**Computed Point Mutations in a Nanobody against a DinB-like Domain-Containing Protein from *Sediminicola luteus***

Target, the DinB-like domain-containing protein: MNFVENEAMDQLQLLQDLEKRTRFALERAKYYASLSEERLTTRPTEGQWNVLECVAHLNQYCGFYHPQLDKQLRNASGGNGTFTSGWLGNYMVKAVSPGADKKKMKTFKKTAPIGQDLDVSVIEVFIQHQNDFLDLLALAHDHNLQPKKIKTMMPLVKLRLGDALRVQAYHNHRHIEQADQVLANLGT

Binder, the starting nanobody: QVQLVESGGGSVQAGGSLRLSCAASGNTFIINAMGWFRQGPGKEREGVASIYLYADSTYYTDSVKGRFTISQDNAKNTIYLQMNSLKPEDTAMYFCAGAVNLLRGGLSASSYNYWGRGTQVTVSS

A model of the two together, with the target as the first chain:
């Protein structure tokens, strides 16, 4: 399906999809919390992230977007059941989606915790963030998601509320799939 | 683990200024917000100011608005509290705090996970 920037979406169906992706990430994180530190911190190959680094990367995005989303959703007007995405929002969703070009994972060093000594508390923090994100998605059901009020990490670039929710859910899903691939590559 | 170390406290006459600093070390990338709290003699700990580290949004309790400014230096993992026009009622132990999951309203102590040991600020009449 070609990229469609201006097509209106059913807001209930959109949010249900994002909730499904978020619950997937939450369930995988609970599984990761049961694993040994060795499995969480071992890299399958040099230069690739381990499981904790994937999750720590996601925590920084959650910490950036969630407070903004909470503020803007609480201030938004009531919705009409539809959301029209922006062209930039669609582009960013595609760029962060599962299966997107891996080169982007190496270019965002400002928030990358790679090479740091991480521990299981990273996973516990992520679980809290996913529960908070489910609450944000629940709040979004009755609100207008069109306001372009969410700052991105690129200066002067903002997203519509609905596009920021989409970017977060897809980005979480992408790096959880990456973490799962890391575990698969460690062998058994 | 995140460690927080405050500095810059001291004694000053009413109307004066002080600048507090709080340096964070350890796993600092797991916190999304930092704040300043204070506890005066016989009083409960209260939120003074907070900042969301990535979004750079700030919040203040009403009694300090226009007099206090919270800021950050991301390169140094440090926040500051510039305190101007100090009053005797600003006398308190000031604590730096860090939150892993601050979603809204950064002035509630229960939302913060990591705490410094505090620095004393005394404002004499």
């Amino acid at each position: 399906m070609n990229f469609v920037e201006n097509e209106a979406m059913d807001q209930l169906q959109l949010l249900q999809d994002l909730e499904k992706r978020t619950r997937f990430a939450l369930e995988r994180a609970k599984y990761y919390a049961s694993l040994s530190e060795e499995r969480l911190t071992t890299r399958p190959t040099e230069g690739q992230w381990n499981v904790l680094e994937c999750v720590a990367h996601l925590n920084q995005y959650c910490g950036f977007y969630h407070p903004q989303l909470d503020k803007q959703l609480r201030n938004a007007s009531g919705g009409n059941g539809t959301f029209t995405s922006g062209w930039l929002g669609n582009y960013m969703v595609k760029a962060v989606s599962p299966g997107a070009d891996k080169k982007k994972m190496k270019t965002f060093k400002k928030t990358a915790p790679i090479g740091q000594d991480l521990d299981v508390s990273v996973i516990e923090v992520f679980i809290q963030h996913q529960n908070d994100f489910l609450d944000l998605l629940a709040l979004a059901h009755d609100h207008n998601l069109q306001p372009k009020k969410i700052k991105t990490m690129m200066p002067l670039v903002k997203l519509r509320l609905g596009d920021a929710l989409r970017v977060q859910a897809y980005h979480n899903h992408r790096h959880i799939e990456q973490a799962d691939q890391v575990l698969a590559n460690l062998g058994t | 683990q995140v460690q927080l170390v405050e500095s810059g406290g001291g004694s000053v006459q009413a109307g004066g200024s002080l600048r507090l600093s709080c340096a964070a070390s350890g796993n600092t990338f797991i916190i999304n917000a930092m704040g300043w709290f204070r506890q005066g003699p016989g009083k409960e700990r209260e939120g003074v100011a907070s900042i969301y580290l990535y979004a750079d949004s700030t919040y203040y309790t009403d009694s300090v608005k226009g007099r206090f400014t919270i800021s950050q230096d991301n390169a140094k993992n440090t926040i500051y509290l510039q305190m101007n026009s100090l009053k005797p009622e600003d006398t308190a132990m000031y604590f730096c705090a860090g939150a892993v999951n601050l979603l809204r309203g950064g002035l509630s102590a229960s939302s913060y996970n990591y705490w410094g040991r505090g620095t004393q600020v005394t404002v004499s009449s």

The target site is built mainly from helices, with Gln60, Phe64, Pro67, Gln68, Asp70, Lys71 and Arg74 along one stretch and Val125, His129 and Asp132 along another; the loop residues Gln116 to Asp119 border it. In the starting nanobody, CDR1 brings Phe29 and Asn32 to this surface, CDR2 brings Tyr52, Tyr54 and Ala55, and CDR3 brings Val100, Asn101, Leu103 and Arg104. Binder residues are numbered sequentially along the chain shown, not by an antibody scheme. Structures and outcomes alike are computed, not measured: each change in binding reflects how a structure prediction model scores that variant's interface. Each variant is compared with the reference, the best design so far.

1. The first mutation is Y54W, in CDR2. Next to the reference, the variant is predicted to bind the target worse. Tyr54 of the binder rests against target residues Gln60 and Phe64, whereas the model cannot settle Trp54 into a reliable position. The larger indole ring may simply be hard to accommodate here. The starting design remains the reference.

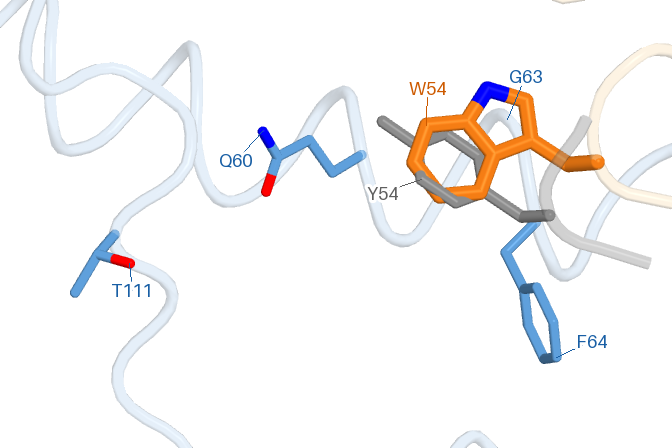
Close-up of Y54W, with the old side chain in gray, the new one in orange, and target residues Gln60, Gly63, Phe64 and Thr111 in blue. These views use one predicted model apiece and draw its polar contacts as dashes; the text goes by what most predictions agree on, which may be fewer bonds.

2. The second variant carries A55D, also in CDR2. The binder is predicted to be about on par with the reference. Ala55 makes a small contact with target Gln68; Asp55 gives this up and only grazes target Lys151. Elsewhere, binder Asn101 loses its hydrogen bond to target His129. The opposite charge of Lys151 may offset part of what is lost, but the contact is slight. The reference is unchanged.

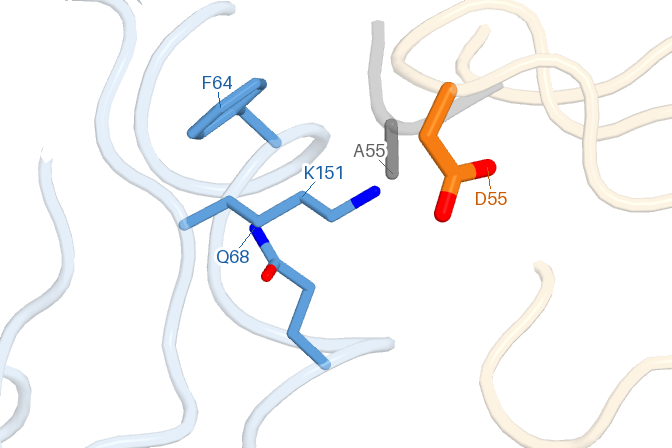
Close-up of A55D, with target residues Phe64, Gln68 and Lys151.

3. A55I places a larger, greasy side chain at the same position. This variant is flagged as probably tighter than the reference, again as a prediction. Ile55 keeps the contact with target Gln68 and adds one with target Phe64. The likely reason is the extra hydrophobic surface, which suits an aromatic neighbor. A55I is carried forward in the new reference.

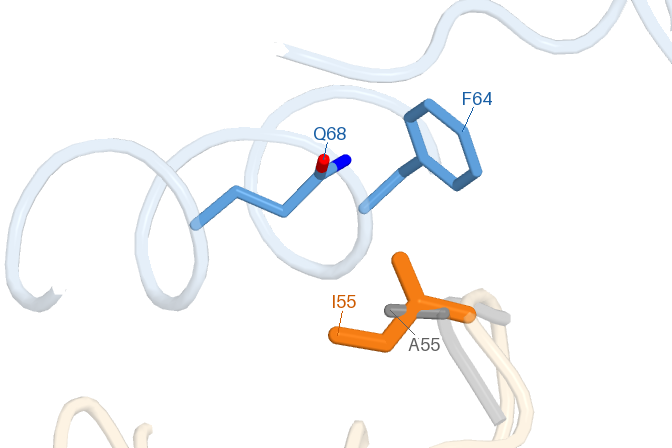
Close-up of A55I, with target residues Phe64 and Gln68.

4. S57Y changes a CDR2 residue two positions further along. Next to the reference, the variant is predicted to bind the target better. Ser57 has no steady partner on the target, while Tyr57 lies against target residues Gln68 and Lys71. A plausible reading is that the longer aromatic side chain covers surface that serine is too short to reach. S57Y joins A55I in the reference.

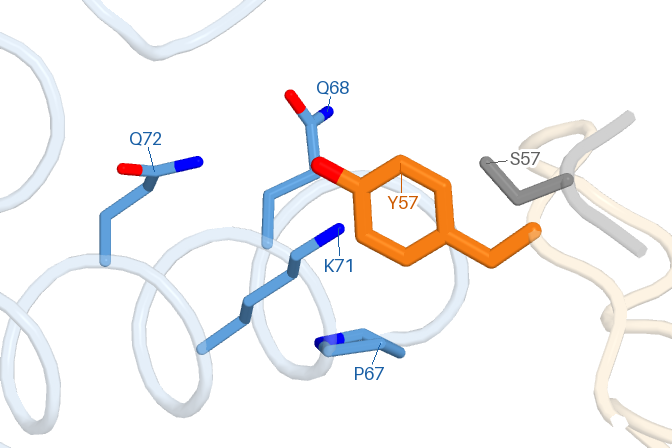
Close-up of S57Y, with target residues Pro67, Gln68, Lys71 and Gln72.

5. Y54R returns to position 54 with a long, charged side chain. The binder is predicted to be about on par with the reference. Tyr54 now touches target residues Gln60, Gly63 and Phe64; Arg54 keeps all three and adds a hydrogen bond to Gln60. Binder residues Ile55 and Tyr57 also gain contact with target Pro67, and Leu103 with target Leu136. These gains bring no predicted advantage, and the contacts do not show why. The reference stands.

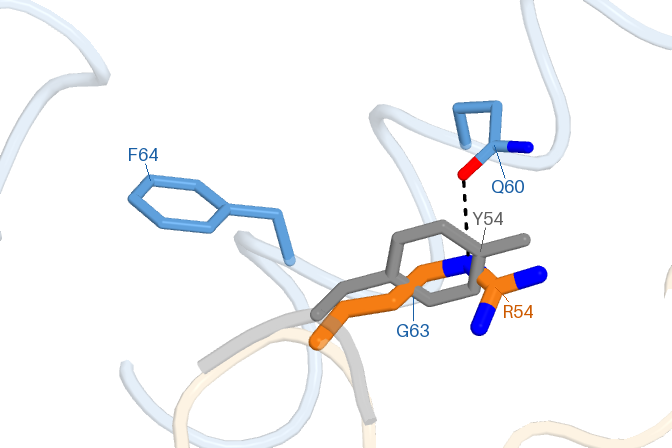
Close-up of Y54R, with target residues Gln60, Gly63 and Phe64.

6. Y54S shortens the same side chain. This variant is flagged as probably looser than the reference, according to the prediction. Ser54 retains contact with target Phe64 but loses Gln60 and Gly63, and the salt bridge between binder Arg104 and target Asp70 also disappears. Serine's small size probably accounts for the lost contacts at position 54. The mutation is not kept.

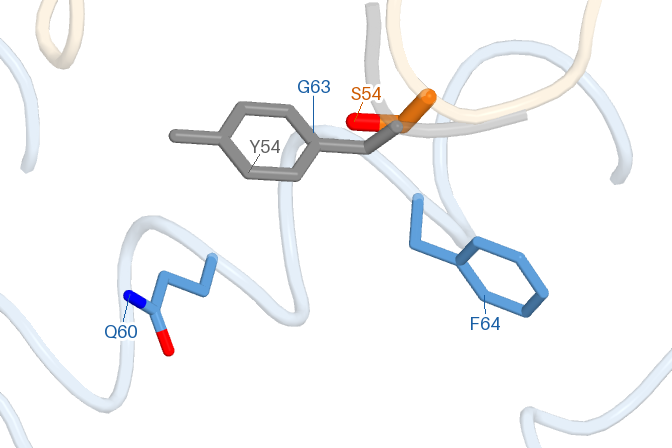
Close-up of Y54S, with target residues Gln60, Gly63 and Phe64.

7. Y57T replaces the tyrosine introduced at position 57. Next to the reference, the variant is predicted to bind the target far worse. Tyr57 covers target residues Gln68 and Lys71, but Thr57 has no position that the model supports with confidence. Threonine lacks both the reach and the aromatic ring of tyrosine, which may explain the large drop. Tyr57 stays in the reference.

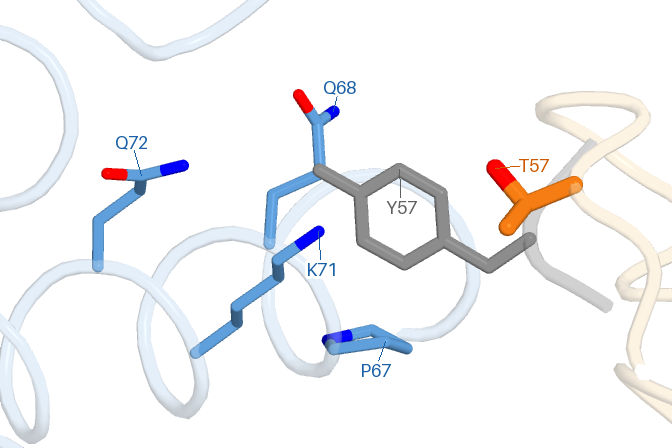
Close-up of Y57T, with target residues Pro67, Gln68, Lys71 and Gln72.

8. S111D introduces a negative charge late in CDR3. The binder is predicted to be much tighter than the reference. Yet neither Ser111 nor Asp111 has a steady contact with the target, and the only recorded gain is that binder Tyr57 now also reaches target Pro67. The contacts therefore do not explain the size of the improvement. S111D joins A55I and S57Y in the reference.

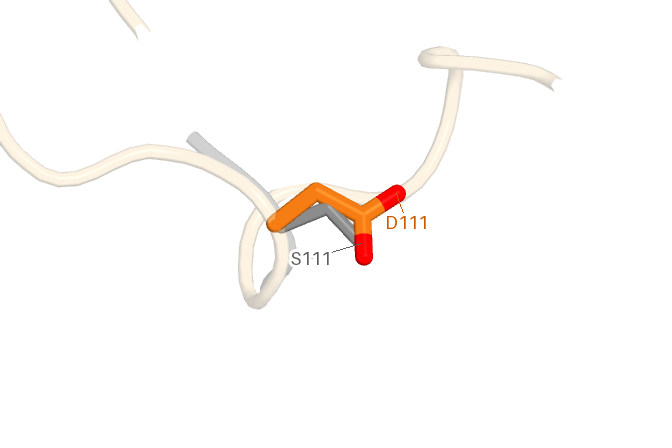
Close-up of S111D, with no target residue close enough to be drawn.

9. N27L, in CDR1, exchanges a polar side chain for a greasy one. This variant is flagged as probably indistinguishable from the reference in predicted binding. Asn27 hydrogen-bonds to target residues Asp119 and Ser121; Leu27 instead touches target Gln116. Binder Ile30 loses its contacts with target Ser121, Val122 and Val125, while binder Gln1 gains a hydrogen bond to Asp119 and binder Asn32 gains one to the backbone of target Gly63. Losses and gains may roughly cancel. The reference is unchanged.

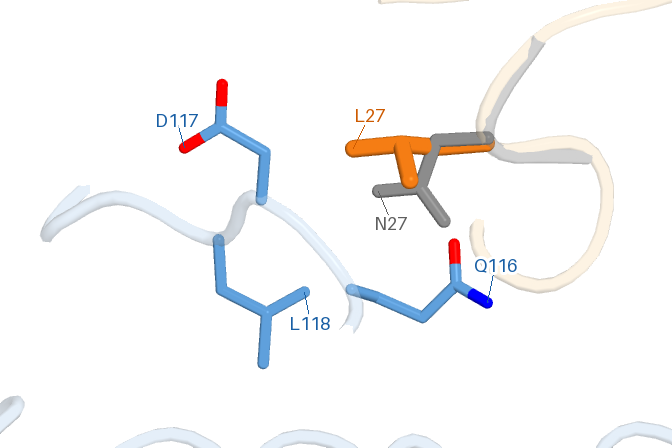
Close-up of N27L, with the old binder laid onto the new pose and target residues Gln116, Asp117 and Leu118.

10. Y57S restores the starting residue at position 57 while the other two carried mutations remain. Next to the reference, the variant is predicted to bind the target far worse. Tyr57 contacts target residues Pro67, Gln68 and Lys71; Ser57 holds none of them steadily, and binder Ile30 also loses target Ser121. As with threonine, the side chain is probably too small to cover this patch. Tyr57 is retained.

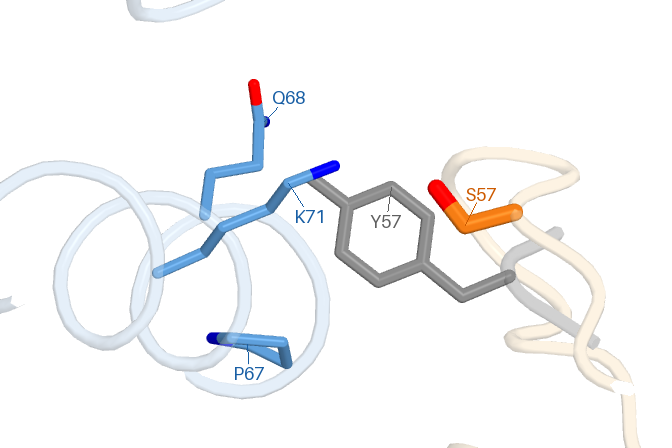
Close-up of Y57S, with target residues Pro67, Gln68 and Lys71.

11. L103G removes the side chain of a CDR3 leucine. The binder is predicted to be looser than the reference. Leu103 sits against target residues His66 and Asp70, whereas Gly103 comes only marginally near His66, Pro67 and His129. The whole pose shifts: binder Asn27 loses its hydrogen bonds to target Asp119 and Ser121, while Asn32 and Tyr57 form new ones to the backbone of Gly63 and to Gln72. Loss of hydrophobic bulk is a likely contributor, though the shift blurs the cause. The reference stands.

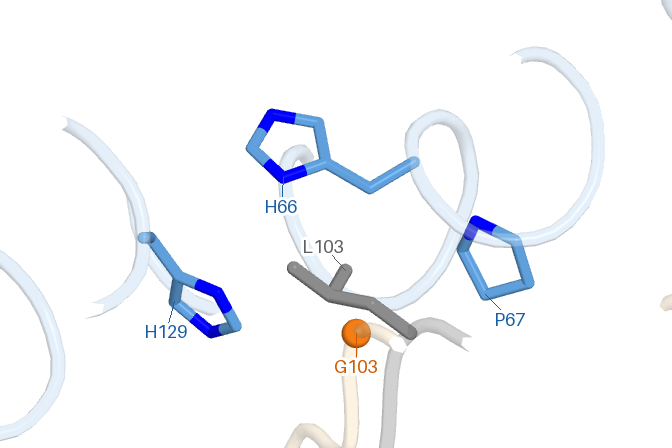
Close-up of L103G, with the old binder laid onto the new pose and target residues His66, Pro67 and His129.

12. Y57I tests a greasy but non-aromatic side chain at position 57. This variant is flagged as probably looser than the reference, on the model's prediction. Ile57 keeps target Gln68 but gives up Pro67 and Lys71. Hydrophobic character alone thus seems insufficient, and the size or aromaticity of tyrosine appears to matter. The mutation is not adopted.

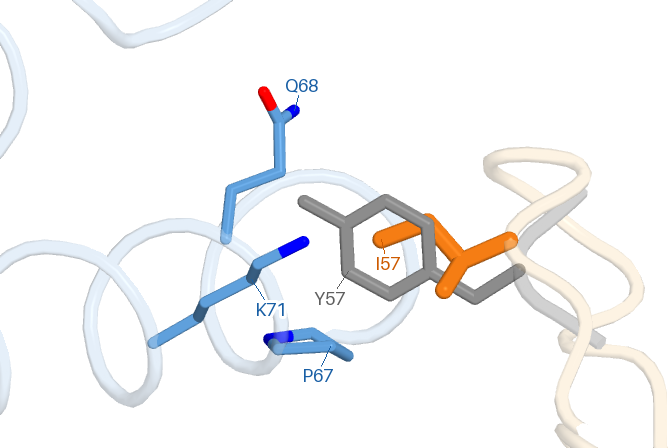
Close-up of Y57I, with target residues Pro67, Gln68 and Lys71.

13. I55V trims the carried isoleucine slightly. Next to the reference, the variant is predicted to bind the target equally well. Ile55 touches target residues Phe64 and Gln68; Val55 keeps Gln68 and exchanges Phe64 for Pro67. Valine is similarly hydrophobic, which probably explains the tolerance. Ile55 remains in the reference.

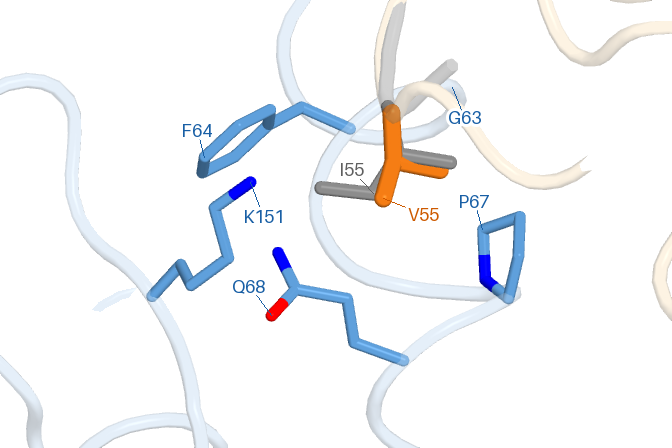
Close-up of I55V, with target residues Gly63, Phe64, Pro67, Gln68 and Lys151.

14. V100P changes a hydrophobic residue in CDR3. The binder is predicted to be about on par with the reference. Val100 rests on target Val125, while Pro100 makes only marginal contact with Val125 and His129. Contacts gained elsewhere, from binder Phe29 to target Thr111 and Ala112 and from binder Tyr54 to target Phe108, may compensate. The reference is unchanged.

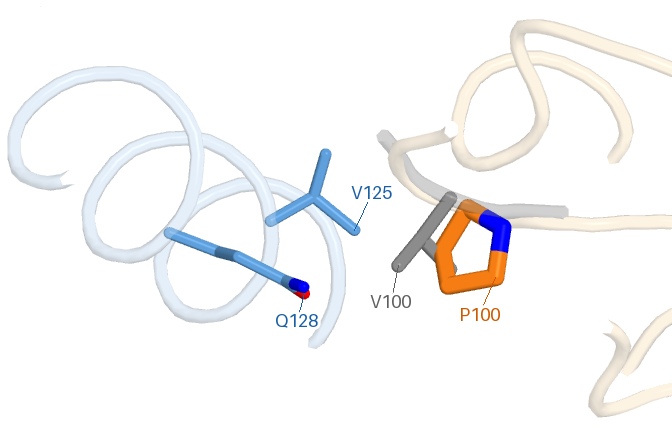
Close-up of V100P, with target residues Val125 and Gln128.

15. I55T puts a polar side chain at position 55. This variant is flagged as probably far looser than the reference, as predicted. Thr55 retains target Gln68 but loses Phe64, and binder Asn27 loses its hydrogen bonds to target Asp119 and Ser121. Threonine is close to valine in size, so its polarity is the likelier fault. Ile55 is kept.

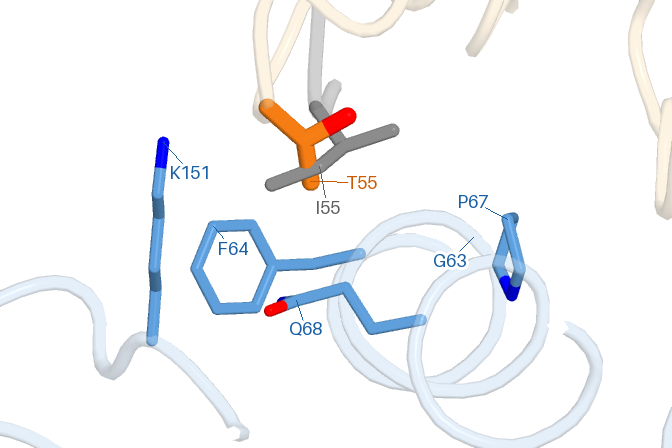
Close-up of I55T, with target residues Gly63, Phe64, Pro67, Gln68 and Lys151.

16. R104S removes a positive charge from CDR3. Next to the reference, the variant is predicted to bind the target worse. Arg104 forms a salt bridge with target Asp70, although it also lies near the like-charged target Arg74. Ser104 only brushes Asp70. Losing the charge pairing probably outweighs any relief from the repulsion. The mutation is not carried forward.

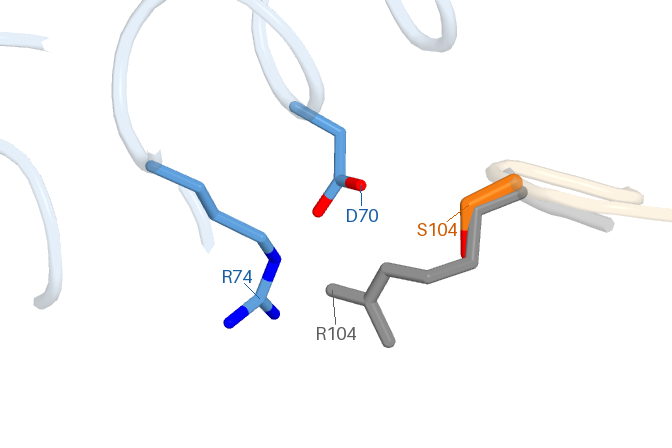
Close-up of R104S, with target residues Asp70 and Arg74.

The best design overall is therefore the nanobody carrying A55I, S57Y and S111D, which is predicted to bind far better than the starting design.

Final binder: QVQLVESGGGSVQAGGSLRLSCAASGNTFIINAMGWFRQGPGKEREGVASIYLYIDYTYYTDSVKGRFTISQDNAKNTIYLQMNSLKPEDTAMYFCAGAVNLLRGGLSASDYNYWGRGTQVTVSS

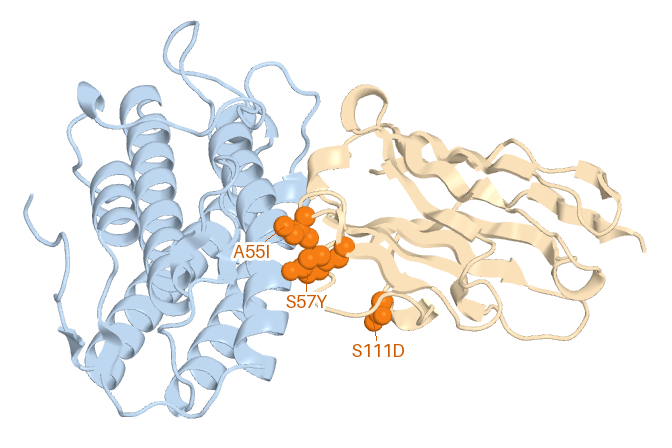
The whole final complex, with the target in pale blue, the binder in pale orange, and the side chains that differ from the start as orange spheres.

Taken together, the predictions favor a binder that covers the helical patch from Gln60 to Lys71 with fairly large CDR2 side chains. Position 57 shows the clearest preference: tyrosine, over serine, threonine or isoleucine. Position 55 favors isoleucine or valine beside Phe64, Pro67 and Gln68, and threonine is best avoided there. Position 54 accepts tyrosine or arginine, but not serine or tryptophan. In CDR3, the predictions favor leucine at 103, facing His66 and Asp70, and arginine at 104 to pair with Asp70; glycine and serine, respectively, are poor replacements. Positions 27 and 100 look more permissive, at least for the single change tried at each. Aspartate at 111 is strongly favored, but without a contact to explain it, this lesson should be transferred to other binders with caution.